Student: The target is an HTH crp-type domain-containing protein from Tenacibaculum, with this sequence: MDKRLFEYLKLYTQKKNTNVIKLSHNELSKEIGTTREVISKILKQFELSGIVKLQFKQIELCKTDAYLE

The starting binder is this antibody Fv: VH: EVQLLESGGGVVQPGGSLRLSCAASGFTVSDSIMNWVRQAPGRGLEWVSAIMDYSDQAYYADSVKGRFTISRDNSKNTLYLQMNSLRAEDTAVYYCAKDVELGPGGISYYHMDYWGQGTLVTVSS VL: DIVMTQSPLSLPVTPGEPASISCRSSQSLRISVGINSLDWYLQKPGQSPQLLIYLARNRVSGVPDRFSGSGSGTDFTLKISRVEAEDVGVYYCMQDLRAPVTFGQGTRLEIK

Backbone model:
């Protein structure tokens, strides 16, 4: 689940040529195929790990090389 | 059906405190971005504060930072605005507003679409 | 802060005539191609604000098609093709690209 969300965020930033994701947690849950609660939990873990910053109505992807294995 | 009902407005002296409530029904308040927006008599809209849908991260207008605190009580499904050190310029109708997610092409963005009817706060000597 | 500037601030209109309201932002509101973080609200007399147009040009369900939004970047326009009596009120543009969320000053539309 974590790896799927990360790869989605990475693909999004590459496609949009930006490190800022302006999708809601509910929209991300639909794209990943899980609940909004699970998405929010994973994103909080990503924030604590420095992978993202959770900002006003947006997510900033800070590390693009996570989960490269 | 989404409904928002503000309460707790009234007359208070400068320097006083007041807590506004916004009772929500038809949705879970912790699942949505919630806002306070105010309107002084005869004036335009001024956004006051918001609390995020994924955490208790809150944002404030500069005019209220350090004096106002947005919060919610999930057991009561209620949004609050604690207002301290009130000033005459805080006199306004206070609305709570819920964001919805709308967007073209199946991608959604946040927009304030549900508003309560407001509660009047008057700060007067 | 992103400053939102509306013009005109007062707009008397003859029923059946078109109306146009301008909104300029001090910074670009563009999120991506064709997507701008600019919403339009109507506050009818004695009522709470209601969302009319989101992302510069998308009508909320139930909003008549005589309302249209356009523009991008820093310059946006709300048009009413034929004003009706029920359109009276104050129109606000709003950005939420960055906190603090900011509104324009409002445009009061009245029937003359």
């Amino acid at each position: 689940m974590d790896k799927r969300l990360f790869e989605y965020l990475k693909l999004y930033t590459q496609k949009k040529n930006t490190n800022v994701i302006k999708l809601s947690h509910n929209e991300l849950s639909k794209e990943i195929g899980t609940t909004r609660e699970v998405i929010s939990k994973i994103l909080k873990q990503f924030e604590l790990s420095g992978i993202v910053k959770l900002q006003f109505k947006q997510i900033e992807l800070c590390k693009t090389d996570a989960y490269l294995e | 059906e989404v409904q928002l009902l503000e309460s707790g407005g009234g007359v208070v002296q400068p320097g006083g405190s007041l807590r506004l409530s916004c009772a929500a029904s038809g949705f879970t308040v912790s699942d949505s971005i919630m806002n306070w927006v105010r309107q002084a008599p005869g004036r335009g809209l001024e956004w006051v504060s918001a609390i995020m849908d994924y955490s208790d991260q809150a944002y404030y207008a500069d005019s209220v930072k350090g004096r106002f605190t947005i919060s919610r009580d999930n057991s009561k499904n209620t949004l609050y605005l604690q207002m301290n050190s009130l000033r005459a310029e805080d006199t306004a109708v206070y609305y709570c507003a819920k964001d919805v997610e709308l967007g073209p092409g199946g991608i959604s963005y946040y927009h304030m679409d549900y508003w309560g009817q407001g509660t009047l706060v008057t700060v007067s000597s | 802060d992103i400053v939102m500037t509306q013009s005109p601030l007062s707009l008397p209109v003859t029923p059946g005539e078109p109306a146009s309201i301008s909104c300029r932002s001090s910074q670009s509101l563009r999120i991506s191609v064709g997507i701008n973080s600019l919403d339009w609200y109507l506050q009818k007399p004695g009522q709470s604000p209601q969302l009319l147009i989101y992302l510069a040009r998308n009508r909320v369900s139930g909003v008549p098609d005589r309302f249209s939004g356009s523009g991008s970047g820093t310059d946006f326009t709300l048009k009413i093709s034929r004003v009706e009596a029920e359109d009276v009120g104050v129109y606000y543009c709003m950005q939420d690209l960055r906190a603090p969320v900011t509104f324009g000053q409002g445009t009061r539309l009245e029937i003359k």

Where do they meet?

Tutor: The site includes the target's loop residues K22 to S24, the stretch from L54 to K57, and nearby helices carrying H25, E27, R36, E37 and S40. Numbering runs sequentially along each chain, not by an antibody scheme. All structures and binding changes here are computed, with nothing measured experimentally.

Student: What happens in the first round, with heavy Y59S + light D96N?

Tutor: The pair is predicted to bind far more weakly, with no reliable placement on the target. Heavy Y59 originally lies against target F56 and hydrogen-bonds to its backbone, while light D96 forms a salt bridge with target K57. Losing the ring, the charge or both could be responsible. The start remains the working design.

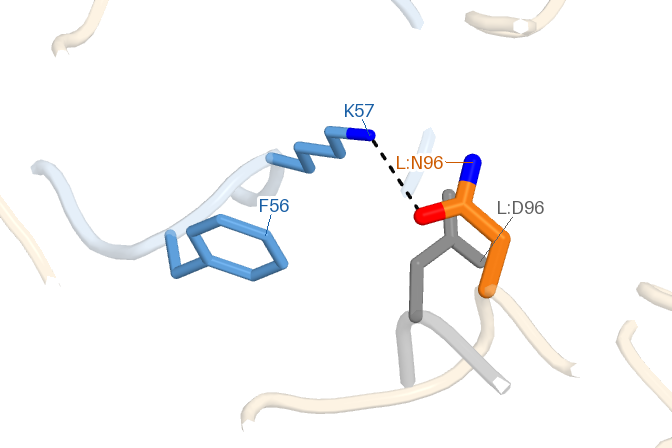
Light D96N near target F56 and K57, with the old side chain gray, the new one orange and target residues blue. Dashes in these pictures mark polar contacts in a single prediction; the text counts only contacts that most of the models share.

Student: And heavy I107M?

Tutor: Predicted binding is essentially unchanged, so isoleucine stays. It only grazes target L23 and E27, and methionine's closer contact with L23 brings no evident benefit.

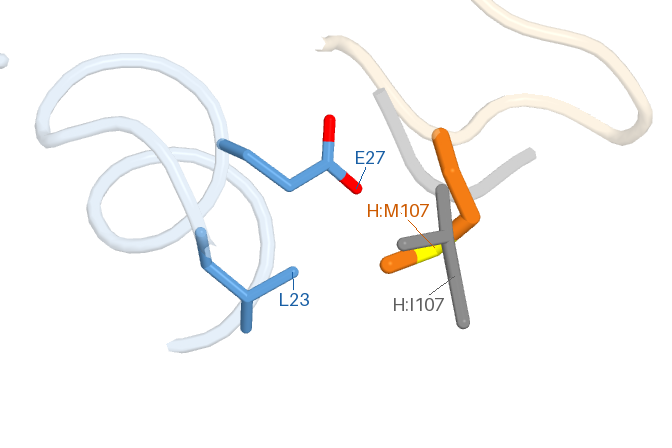
Heavy I107M beside target L23 and E27.

Student: What about heavy Y59V?

Tutor: This variant is predicted to bind more weakly and is dropped. Valine still touches target F56 but has no hydroxyl to bond with its backbone, suggesting that tyrosine's reach and hydrogen bond matter.

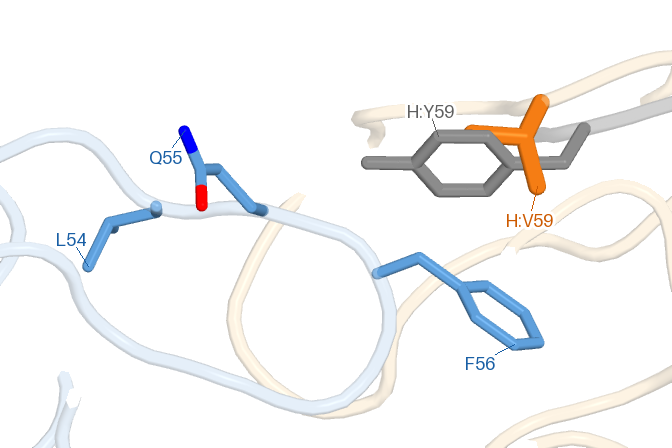
Heavy Y59V with target L54, Q55 and F56.

Student: How does heavy D31Y + heavy D53E fare?

Tutor: It is predicted to bind more tightly and becomes the working design. Heavy 31 gives up a salt bridge to target R36 but also sheds a negative charge near target E37, and its tyrosine merely brushes both. Heavy 53 trades a backbone hydrogen bond to target R36 for packing against target H25. Either relieved repulsion or glutamate's longer reach might help.

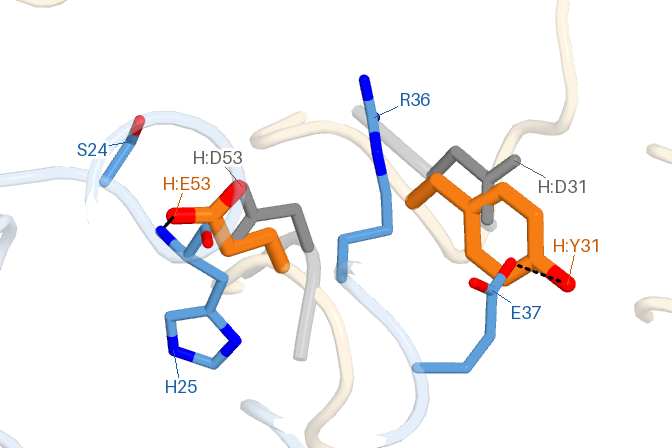
Heavy D31Y + heavy D53E among target S24, H25, R36 and E37.

Student: What comes of heavy Y54W + heavy S108R?

Tutor: Weaker binding is predicted, so neither is kept. Heavy Y54 now contacts target R36 and S40, hydrogen-bonding to R36; tryptophan instead contacts E37 and S40, bonding to S40. Heavy 108 exchanges a hydrogen bond to target E27 for a salt bridge, but brings positive charge near target K30. Bulk or repulsion may outweigh the new contacts.

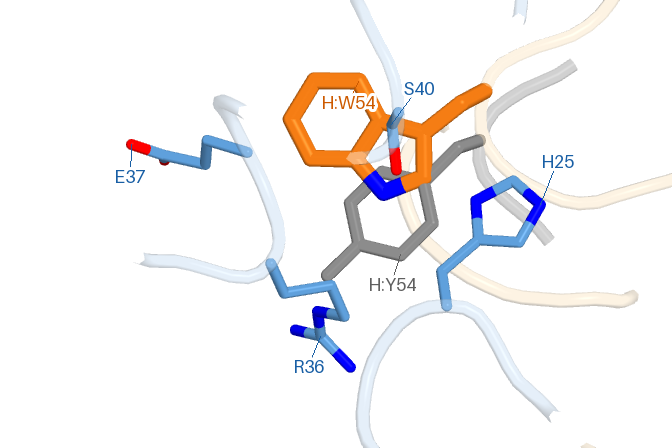
Heavy Y54W near target H25, R36, E37 and S40.

Student: And heavy E53K + heavy Y59E?

Tutor: This design is predicted to bind far more weakly and is discarded, with no dependable bound structure. It reverses the charge beside target H25 and removes the tyrosine holding target F56, and the two effects cannot be separated.

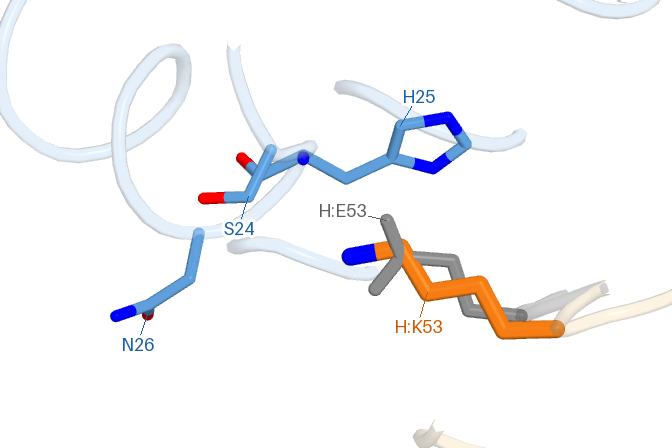
Heavy E53K beside target S24, H25 and N26.

Student: What about heavy Y59S + light D96E?

Tutor: Binding is predicted to be much weaker, so the working design stands. No convincing complex emerges. Glutamate preserves the charge that pairs with target K57, but that is not enough with the tyrosine on target F56 gone. Its extra length might also fit poorly.

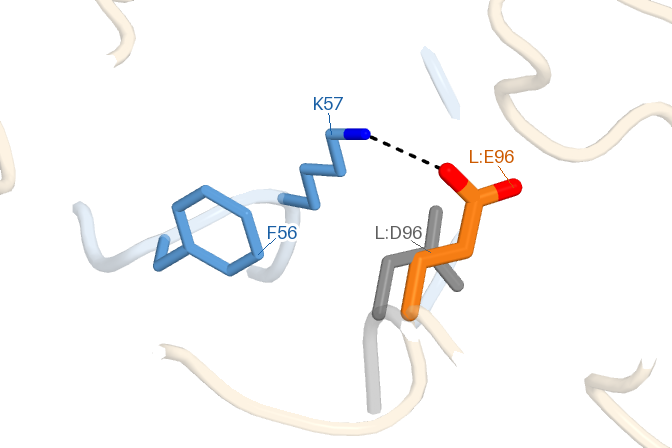
Light D96E with target F56 and K57.

Student: How about heavy S108V + heavy Y109F + light A99I?

Tutor: The trio is predicted to bind more weakly and is set aside. Valine touches target E27 but cannot make serine's hydrogen bond. Phenylalanine sits more fully against target K22 than tyrosine does, and light 99 stays on target F56. The added hydrophobic surface may not repay the lost polar contact.

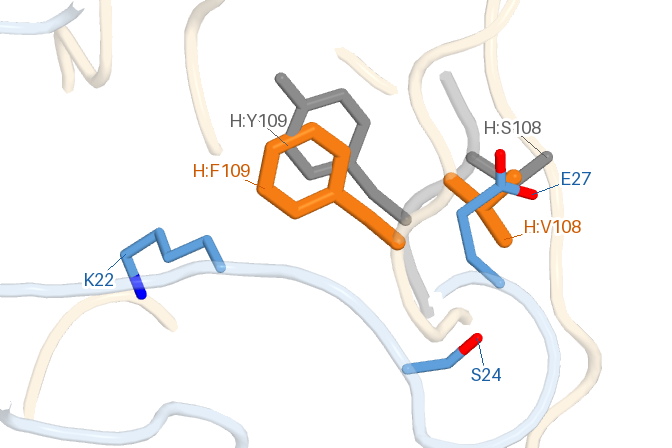
Heavy S108V + heavy Y109F near target K22, S24 and E27.

Student: What does heavy G103F + heavy S108T do?

Tutor: It tightens predicted binding, and both mutations carry forward. Phenylalanine reaches target E27, where glycine has no lasting contact. Heavy 108 leaves E27 to lie along target L23 and S24, making a backbone-to-backbone hydrogen bond with target K22 and another bond to the S24 backbone. Heavy E53, Q57 and I107 also gain packing on target S24, L54 and K22, respectively. Replacing flexible glycine and adding a branched threonine may settle the CDR-H3 loop, though neither earns the credit alone.

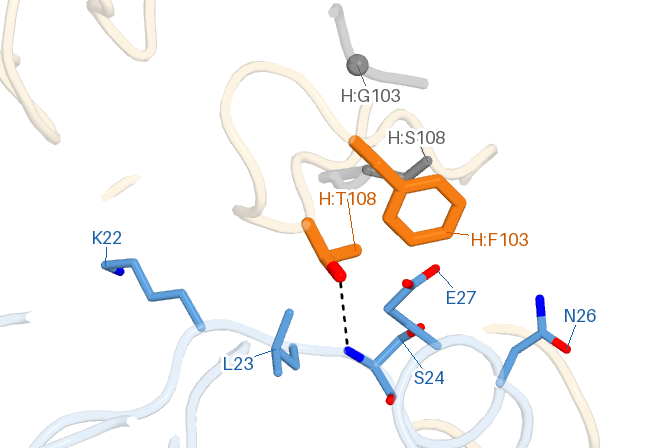
Heavy G103F + heavy S108T with target K22, L23, S24, N26 and E27.

Student: And heavy I107S + heavy Y110K + light A99S?

Tutor: Together they are predicted to bind far more weakly, and none is retained. Heavy 107 lets go of target K22, while light 99 still meets target F56. Lysine at heavy 110 keeps target S24 but loses target K57, plausibly because like charges repel. Heavy F103 also loses target E27, and heavy T108 loses its bond to target K22 and its packing on S24, suggesting a wider loop disturbance.

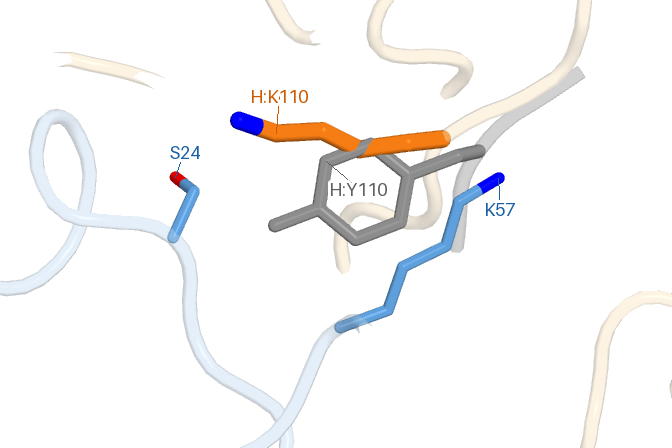
Heavy Y110K beside target S24 and K57.

Student: What about heavy Y54N?

Tutor: With asparagine the antibody is predicted to bind more tightly, so it joins the working design. Tyrosine at this stage rests on target E37 and S40, whereas asparagine only skims target H25, R36 and S40. The contacts don't explain the gain, though a smaller polar residue may be easier to accommodate.

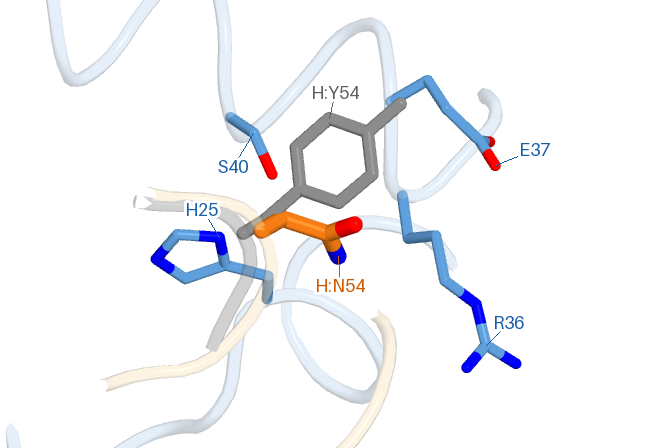
Heavy Y54N among target H25, R36, E37 and S40.

Student: How does heavy G105S + heavy I107V + light V101P turn out?

Tutor: It is predicted to bind more weakly and is not adopted. Heavy 105 still grazes target K16, heavy 107 keeps target K22, and light 101 keeps target F56. Elsewhere, the heavy G106 backbone gains a hydrogen bond to target Y12, while light I31 loses target K22. That loss may contribute, but the cause is unclear.

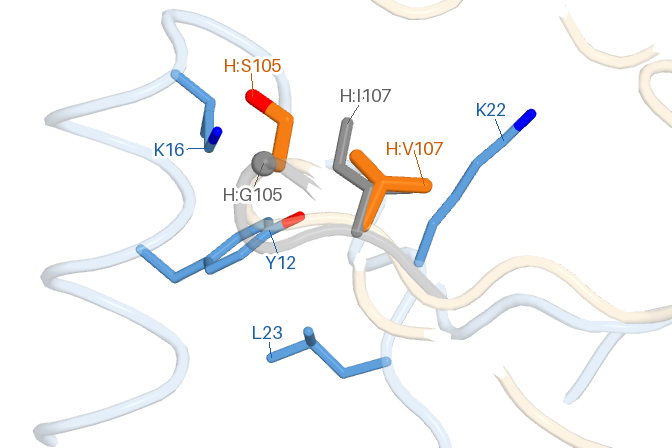
Heavy G105S + heavy I107V near target Y12, K16, K22 and L23.

Student: And heavy D99K?

Tutor: Predicted binding weakens sharply, with no trustworthy pose, so aspartate stays. Its salt bridge to target K57 is replaced by a probable repulsion between two lysines. As a lone mutation, this argues strongly for an acid here.

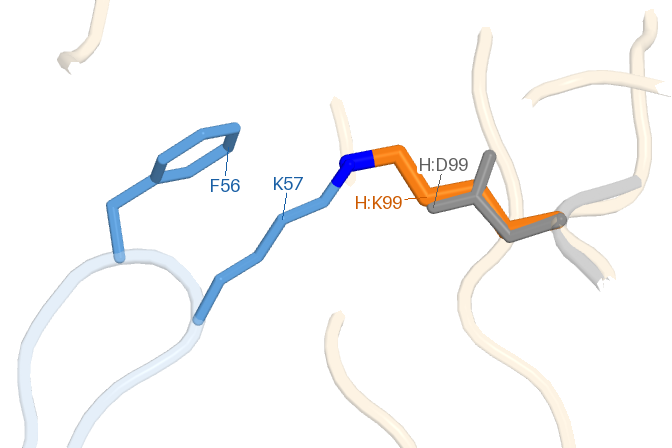
Heavy D99K, laid onto the earlier design's pose, with target F56 and K57.

Student: What happens with heavy Q57R + light S32N?

Tutor: The pair is predicted to bind about as tightly as the working design, which stays. Heavy Q57 hydrogen-bonds to the backbones of target L54 and Q55; arginine keeps the L54 packing but only the Q55 bond. Heavy M52 loses contact with target K57, and light 32 makes no steady contact either way.

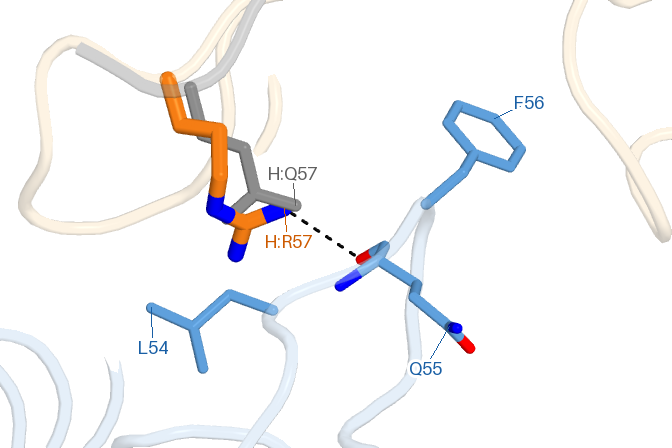
Heavy Q57R beside target L54, Q55 and F56.

Student: What about heavy T108R + light A99I?

Tutor: This variant is predicted to bind far more weakly and is rejected, its placement uncertain. Arginine may not fit where threonine follows target K22 to S24, and isoleucine may crowd target F56 where alanine fits.

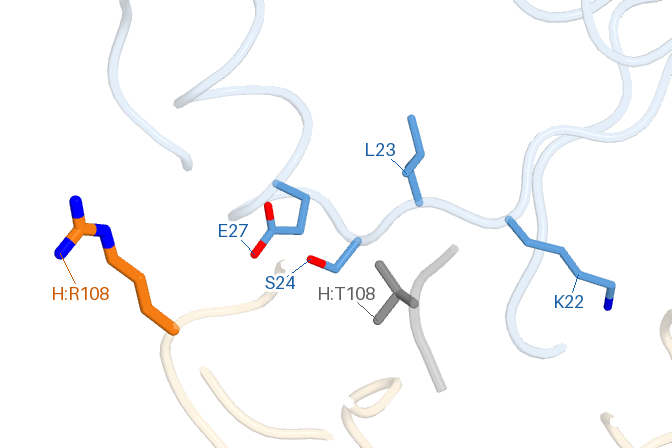
Heavy T108R, laid onto the earlier design's pose, near target K22, L23, S24 and E27.

Student: And heavy L102V + heavy P104L + heavy I107S?

Tutor: These are predicted to bind more tightly, and all enter the working design. Serine keeps contact with target K22 and adds a hydrogen bond to target Y12, although heavy F103 loses target L23. Heavy 102 and 104 have no persistent target contact before or after, but could shape the loop. Heavy I107S also appears in an earlier, much weaker prediction, so its companions evidently matter.

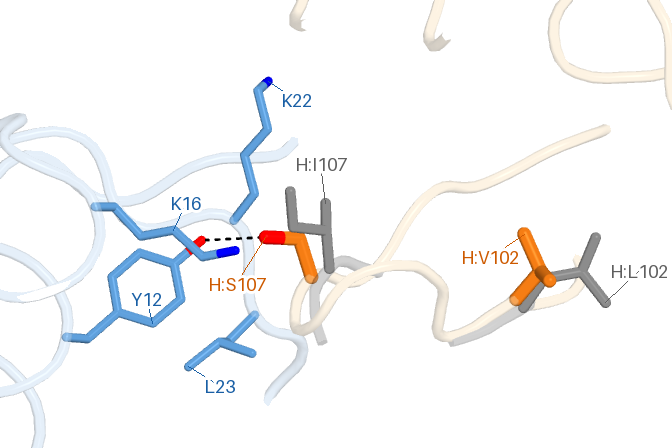
Heavy L102V + heavy I107S with target Y12, K16, K22 and L23.

Student: How about heavy Q57I + heavy T108R + light V101W?

Tutor: Much weaker binding is predicted, without a credible complex, and none is kept. Isoleucine cannot make glutamine's bonds to the target L54 and Q55 backbones, arginine replaces the threonine along target K22 to S24, and tryptophan adds bulk by target F56. Any of these could contribute.

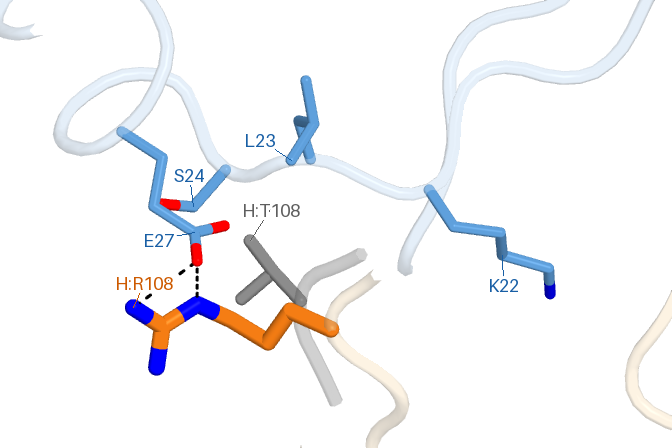
Heavy T108R beside target K22, L23, S24 and E27.

Student: Which design comes out best overall?

Tutor: The one carrying heavy D31Y + D53E + Y54N + L102V + G103F + P104L + I107S + S108T, with the light chain unchanged. It is predicted to bind far more tightly than the start, with a confidently modelled interface. Its sequence is: VH: EVQLLESGGGVVQPGGSLRLSCAASGFTVSYSIMNWVRQAPGRGLEWVSAIMENSDQAYYADSVKGRFTISRDNSKNTLYLQMNSLRAEDTAVYYCAKDVEVFLGGSTYYHMDYWGQGTLVTVSS VL: DIVMTQSPLSLPVTPGEPASISCRSSQSLRISVGINSLDWYLQKPGQSPQLLIYLARNRVSGVPDRFSGSGSGTDFTLKISRVEAEDVGVYYCMQDLRAPVTFGQGTRLEIK

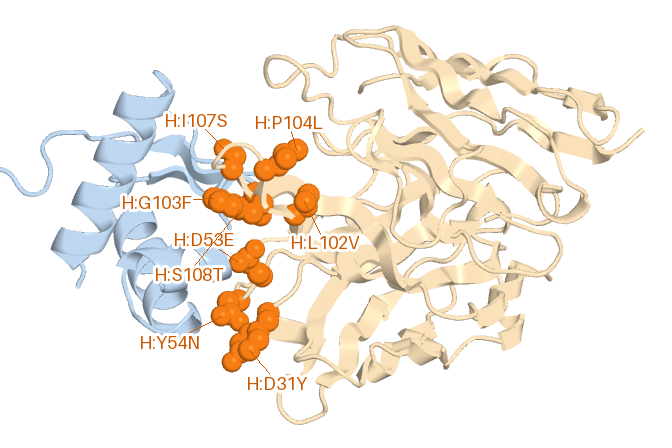
The whole final complex, with the target pale blue, the binder pale orange and side chains that differ from the start as orange spheres.

Student: So what does this target want from a binder?

Tutor: The predictions favor acids at heavy 99 and light 96 around target K57, with heavy Y110 alongside. Target F56 suits a tyrosine at heavy 59 that both packs and bonds to its backbone, supported by heavy M52 and compact light A99 and V101. Of these, heavy D99 and Y59 have the clearest evidence, from single mutations.

Along target K22 to S24, they favor threonine at heavy 108, together with heavy F103 on target E27 and heavy S107 bonding to target Y12, although these arrive in combinations. By target H25 and R36 to S40, they favor heavy Y31 paired with heavy E53, and a small polar asparagine at heavy 54, which finally hydrogen-bonds to target S40. They argue against positive charge facing target K57, arginine at heavy 108, and giving up the tyrosine at heavy 59.